A minibinder against methylated-DNA--[protein]-cysteine S-methyltransferase

Target sequence: MKTVLDDDLSYLIYSVVEEIPIGAVATYGQIAKLIGKEKNAKLVARALKLSSLYGNFPCHRVVNHEGRIAPGWSEQINLLKSEGITFKDEFHVDLKKHQWNTL

Starting binder: SEAEAHARVARQAEEYARRVAELTRLVLEKDASPEQQDSLIVINWQLRVLLKNKDQPGPDFHVAQMMAPILRANIEGLERSLA

In silico complex, binder last:
Amino acid sequence: MKTVLDDDLSYLIYSVVEEIPIGAVATYGQIAKLIGKEKNAKLVARALKLSSLYGNFPCHRVVNHEGRIAPGWSEQINLLKSEGITFKDEFHVDLKKHQWNTL
Amino acid sequence: SEAEAHARVARQAEEYARRVAELTRLVLEKDASPEQQDSLIVINWQLRVLLKNKDQPGPDFHVAQMMAPILRANIEGLERSLA
């Protein structure tokens, strides 16, 4: 599998993001692990920035490893709160409560 | 052909399901590390994606085709780790 983002890899990433249920969040690293790219969470972040070219995906449910929301995406907080996500501070979701359980 | 591709992925899914069942047994029987346990969790998720998509047409079948080699590599890695 190439480390370069292409249409096939982007589609795989978005198919994973669609699986994240309402009330849960995933980390970029978690998604990277599920697609066999564990060392390349930045690749996932790049794919999510481009997602509107491919469709409408629940990218607001993806946060960084500390639970921090995407910089400059003010609507993300309200979207997550409307889905029942609680925050441990202004910009960090409570990952212990809400991280996607892929069991 | 398309039919041949579906048949190939179906055989892979059967093989991988058997190997995952054995890995599950080994992880439960051995004093598996947290890393090994996490690997099995990822593997089970990947197998469910393969099984969900293997009989679908078009783009969903393509997801199964892409997942199969990823799953195989992870299965082989965990098998080596538990050997």

The target is a DNA repair protein. The site spans a helical stretch from D8 to E19, another carrying K33, L34 and I35, and a loop with W100, T102 and L103. The binder meets it with helices 2 and 3. All structures and outcomes here come from computation, and none has been measured.

Each variant is compared with the parent, the best design so far, whose mutations it inherits.

The first variant combines I41Y, D60E and M66G. In the parent, I41 rests on target L103, D60 grazes target Y11, and M66 lies against target D8 and L12. The variant is predicted to bind far worse. It has no reliable placement on the target. Losing the methionine's packing may contribute, but the mutations cannot be judged separately.

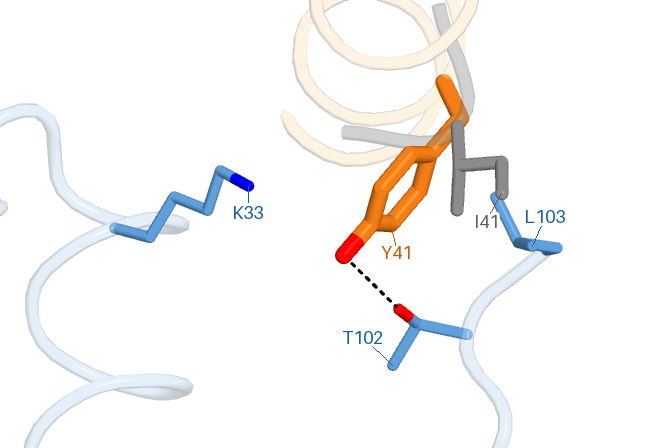
I41Y, with the old side chain in gray, the new one in orange, and target K33, T102 and L103 in blue. Only one of the repeated predictions is pictured each time, with dashes for its possible hydrogen bonds; only those that persist from model to model count as bonds in the text.

Next, I41K and D60V are joined by R48Q, which replaces an arginine hydrogen-bonded to the target backbone at T102 and L103. This combination scores far below the parent. Its docking is too uncertain to reveal new contacts.

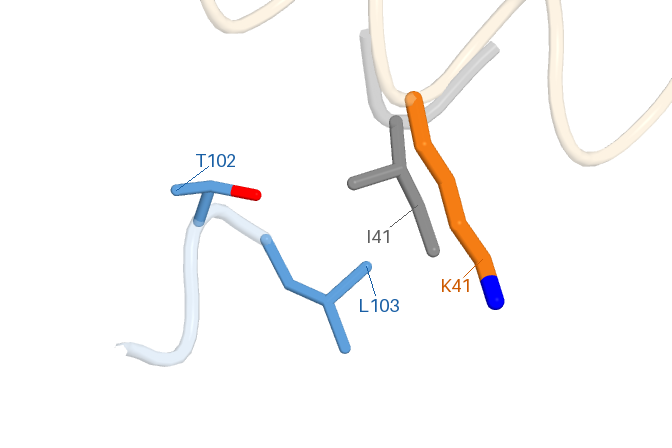
I41K beside target T102 and L103.

R48Q alone isolates the change to that backbone-binding arginine on helix 2. The variant is predicted to bind more weakly. Q48 makes no lasting contact, probably because glutamine is shorter and lacks the positive charge that suits the end of the target chain.

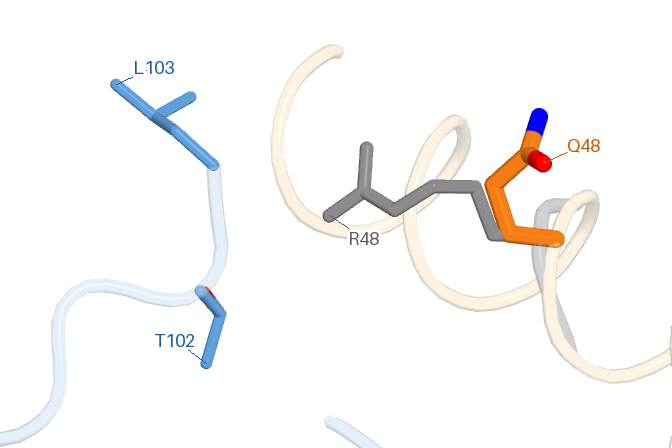
R48Q with target T102 and L103.

K52R, P59I and I70T alter a salt bridge to target E19 and contacts with target Y11 and I35, respectively. Together they score far below the parent. No dependable complex emerges, and any of the three could be responsible.

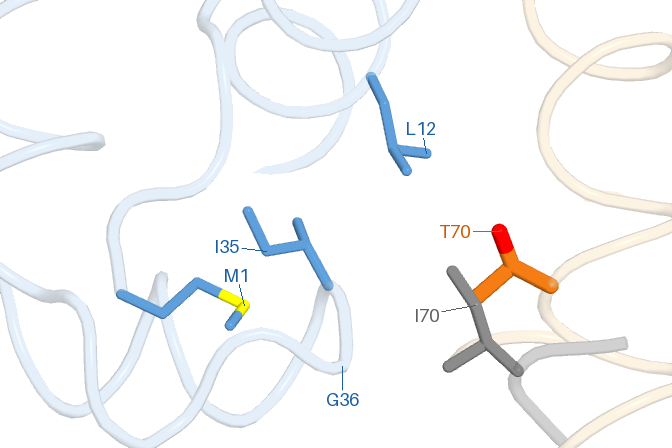
I70T with target M1, L12, I35 and G36.

Q46K changes a glutamine that hydrogen-bonds to the backbone of target L34, while R48V and P59V change the residues meeting the target's terminal loop and Y11. Predicted binding is much worse. The binder's position is unresolved, though the earlier result for R48Q suggests that losing the arginine is part of the cost.

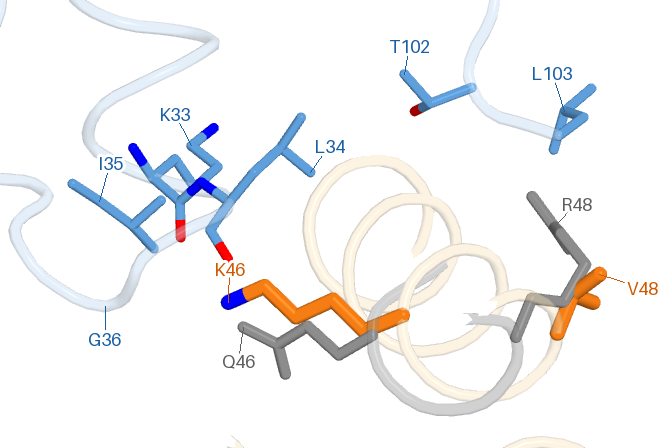
Q46K and R48V, overlaid on the parent's pose, with target K33, L34, I35, G36, T102 and L103.

I41G removes the helix 2 side chain that rests on target L103. This variant is predicted to bind better and becomes the parent. G41 only brushes target T102 and L103. Glycine usually destabilizes a helix, but here it may leave room for the target's loop to approach.

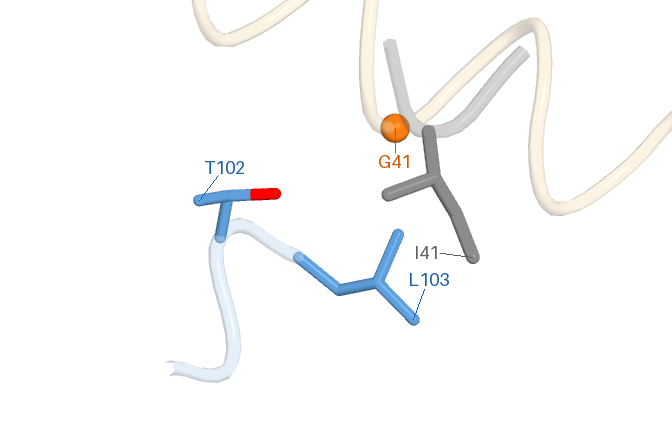
I41G next to target T102 and L103.

On this background, Q46K alone replaces the glutamine that bonds to the backbone of target L34. It scores far below the parent, with no trustworthy bound arrangement. Lysine may be a poor substitute for the neutral amide, and it brings a positive charge near target K33.

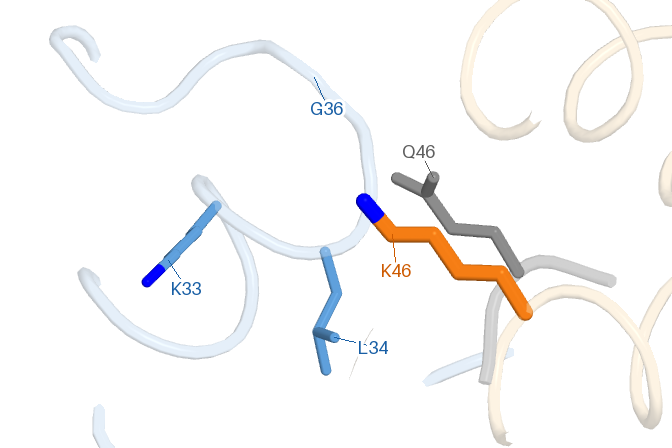
Q46K with target K33, L34 and G36.

I70L reshapes the helix 3 side chain touching target I35. The variant is predicted to bind much more tightly, and the mutation is carried forward with I41G. L70 still touches I35, and the gains appear on helix 2: L40 meets target L103, the G41 backbone hydrogen-bonds to target T102, and N44 bonds to that threonine's backbone. Leucine branches farther from the backbone than isoleucine and favors helices, which may let the whole binder sit better.

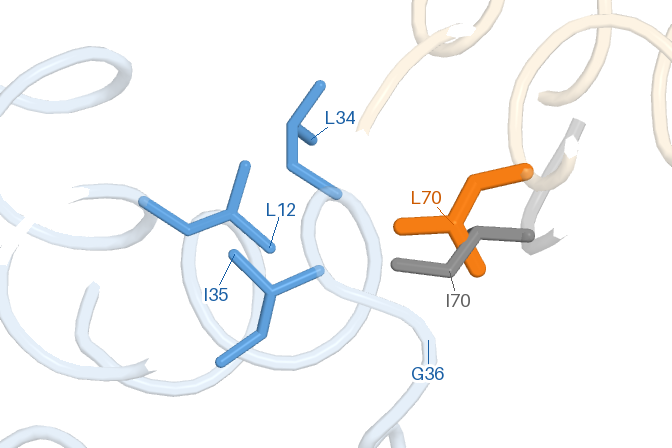
I70L among target L12, L34, I35 and G36.

V42K puts a lysine where valine lies against target K33 and L34. Binding is predicted to be far weaker. No credible pose is found, plausibly because a nonpolar contact gives way to a positive charge beside the target's own lysine.

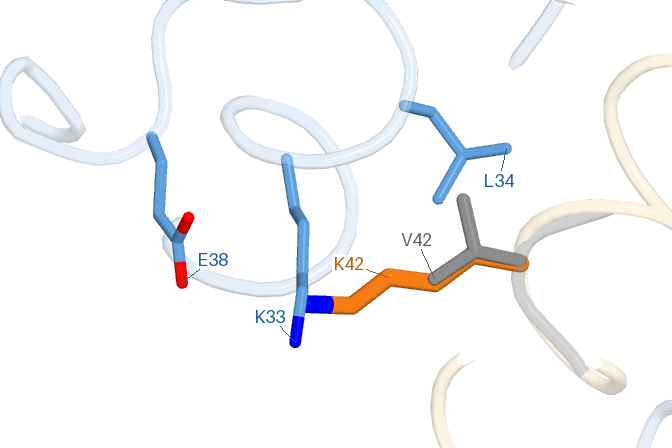
V42K, superimposed on the parent's pose, with target K33, L34 and E38.

L70Y exchanges the leucine on target I35 for an aromatic residue. The result scores far below the parent, and its contacts cannot be assigned with confidence. The rigid ring and its hydroxyl may not fit a space suited to leucine.

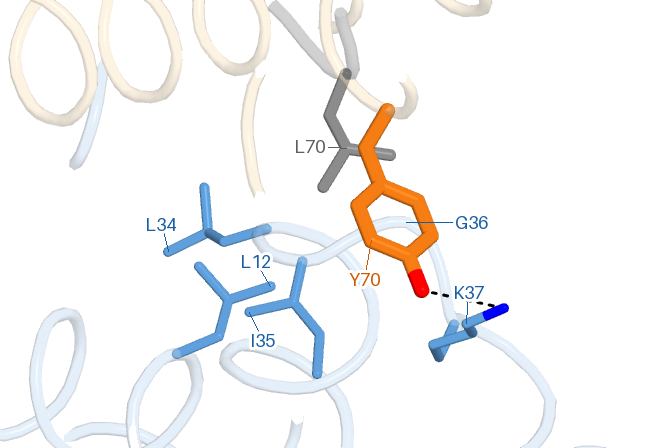
L70Y with target L12, L34, I35, G36 and K37.

N44L, P59Y and N74D come together. N44 bonds to the backbone of target T102, P59 touches target Y11, and N74 has no stable partner. The variant is predicted to bind far worse. Y59 still meets Y11, but neither L44 nor D74 holds a contact. R48 regains its bond to the T102 backbone, while L40 and G41 lose their hold on the target's loop and W45 loses a hydrogen bond to the backbone of target V16. These scattered changes suggest a shifted binder, without identifying the cause.

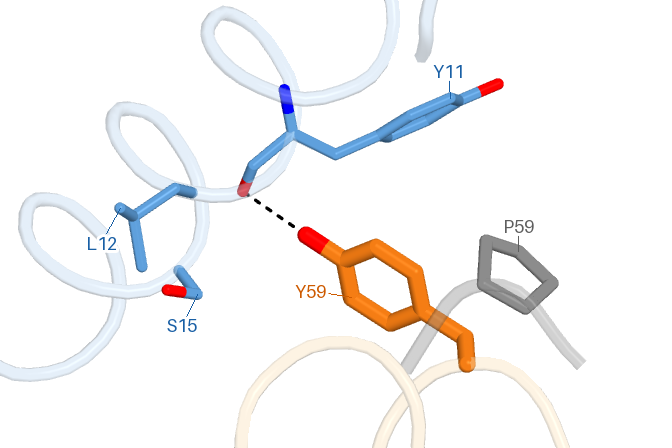
P59Y near target Y11, L12 and S15.

Q37R lengthens a helix 2 residue that leans on target L103. It scores about level with the parent and is not kept. R37 makes the same contact, so the added charge seems to matter little.

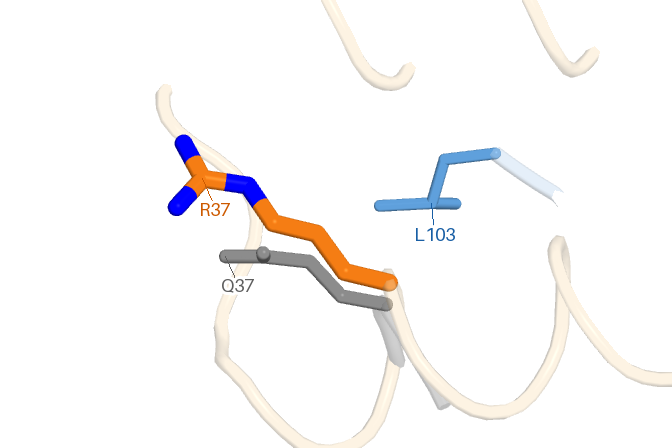
Q37R beside target L103.

W45Q replaces a tryptophan that bonds to the backbone of target V16 and nestles among target V16, E19, I20, A26, Q30, I31, L34, W100 and T102. The variant is predicted to bind much more weakly. Q45 reaches only L34, W100 and T102. Binder N44 and Q46 also lose contacts, and R48 loses a salt bridge it has formed with target E19. A polar amide probably suits this largely hydrophobic pocket poorly.

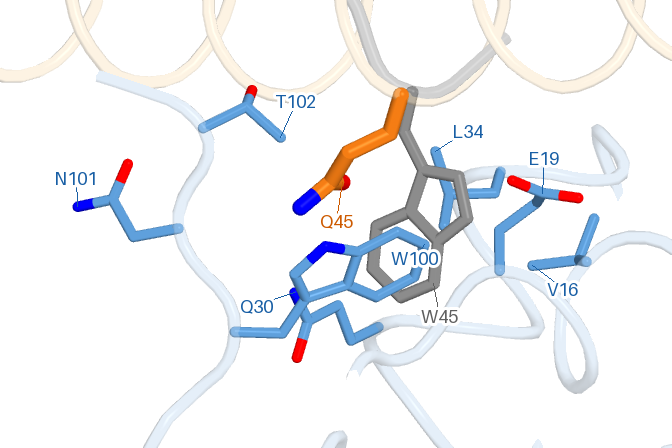
W45Q with target V16, E19, Q30, L34, W100, N101 and T102.

K30R changes a binder loop residue that has no persistent contact with the target. Predicted binding is essentially unchanged, and the parent stays. R30 finds no partner either, as expected for a conservative swap away from the interface.

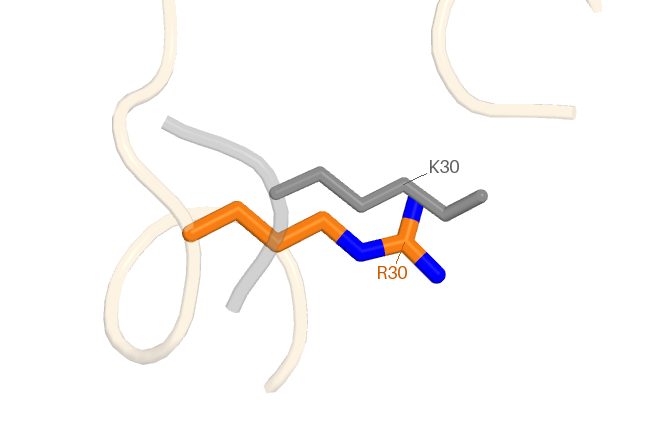
K30R, with no target residue close enough to draw.

G41S, V42I and V49M each enlarge a helix 2 residue. In the parent, the G41 backbone bonds to target T102, V42 touches target K33 and L34, and V49 touches target S15 and V16. The trio scores far below the parent. I42 keeps its partners, M49 meets target S15 and E19, and S41 merely skims target L103. R48 gains a bond to the T102 backbone, but L40, N44 and W45 all lose interactions. The added bulk may push the helix out of place.

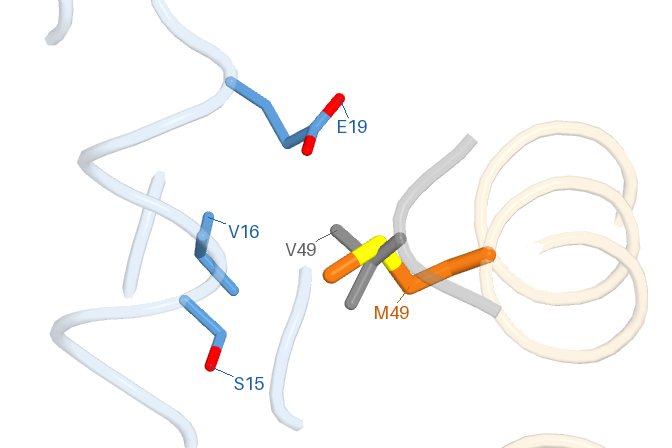
V49M with target S15, V16 and E19.

N44L, W45V and H62R change the asparagine bonded to target T102, the pocket tryptophan, and a helix 3 histidine hydrogen-bonded to target D8. This variant is predicted to bind better and becomes the parent. L44 now rests on target L103, V45 contacts target E19, L34, W100 and T102, and R62 forms a salt bridge with D8. Q46 and R48 give up packing against target L34 and W100, respectively. Unlike glutamine, valine keeps position 45 nonpolar, and the new contacts may offset its small size. No single mutation can take the credit, and N44L also appears in a variant that scores far below its parent.

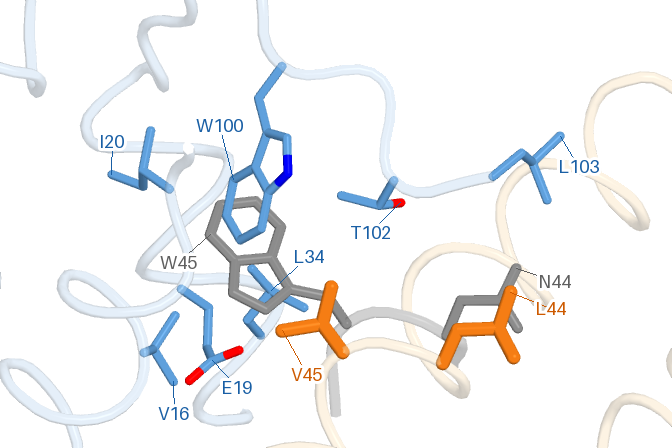
W45V and N44L with target V16, E19, I20, L34, W100, T102 and L103.

The best design carries I41G, N44L, W45V, H62R and I70L. It is predicted to bind far better than the start, with a confidently modelled interface.

Its sequence: SEAEAHARVARQAEEYARRVAELTRLVLEKDASPEQQDSLGVILVQLRVLLKNKDQPGPDFRVAQMMAPLLRANIEGLERSLA

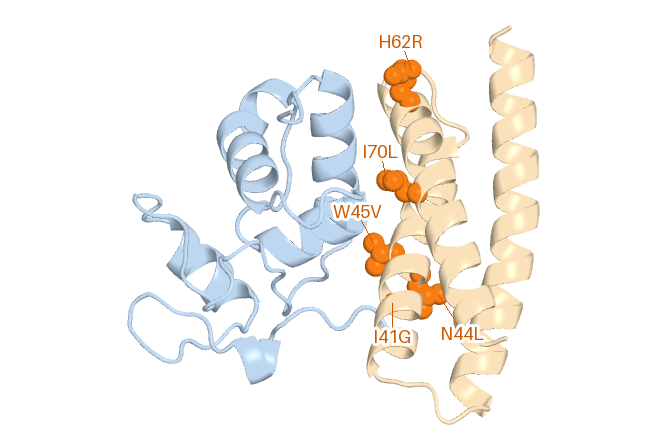
The final complex, with the target in pale blue, the binder in pale orange and the side chains that differ from the start as orange spheres.

For this target, the predictions favor a nonpolar center with carefully placed polar groups around it. On binder helix 2, that means valine at 42 against target L34, a hydrophobic residue at 45 facing target L34 and W100, and glycine at 41 beside target T102, with L40 and L44 meeting target L103. On helix 3, leucine at 70 is preferred to isoleucine or tyrosine against target I35, while P59, V63, M66 and M67 cover target Y11 and L12.

Among polar positions, single mutations support keeping Q46 for the backbone of target L34, and R48, which ends up paired with target E19. The best design also pairs binder K52 with target E18 and E19, R62 with target D8, and D38 with target K33, although none of these is tested alone. The predictions disfavor lysine at 42 or 46, glutamine at 45 or 48, and enlarging 41, 42 and 49 together.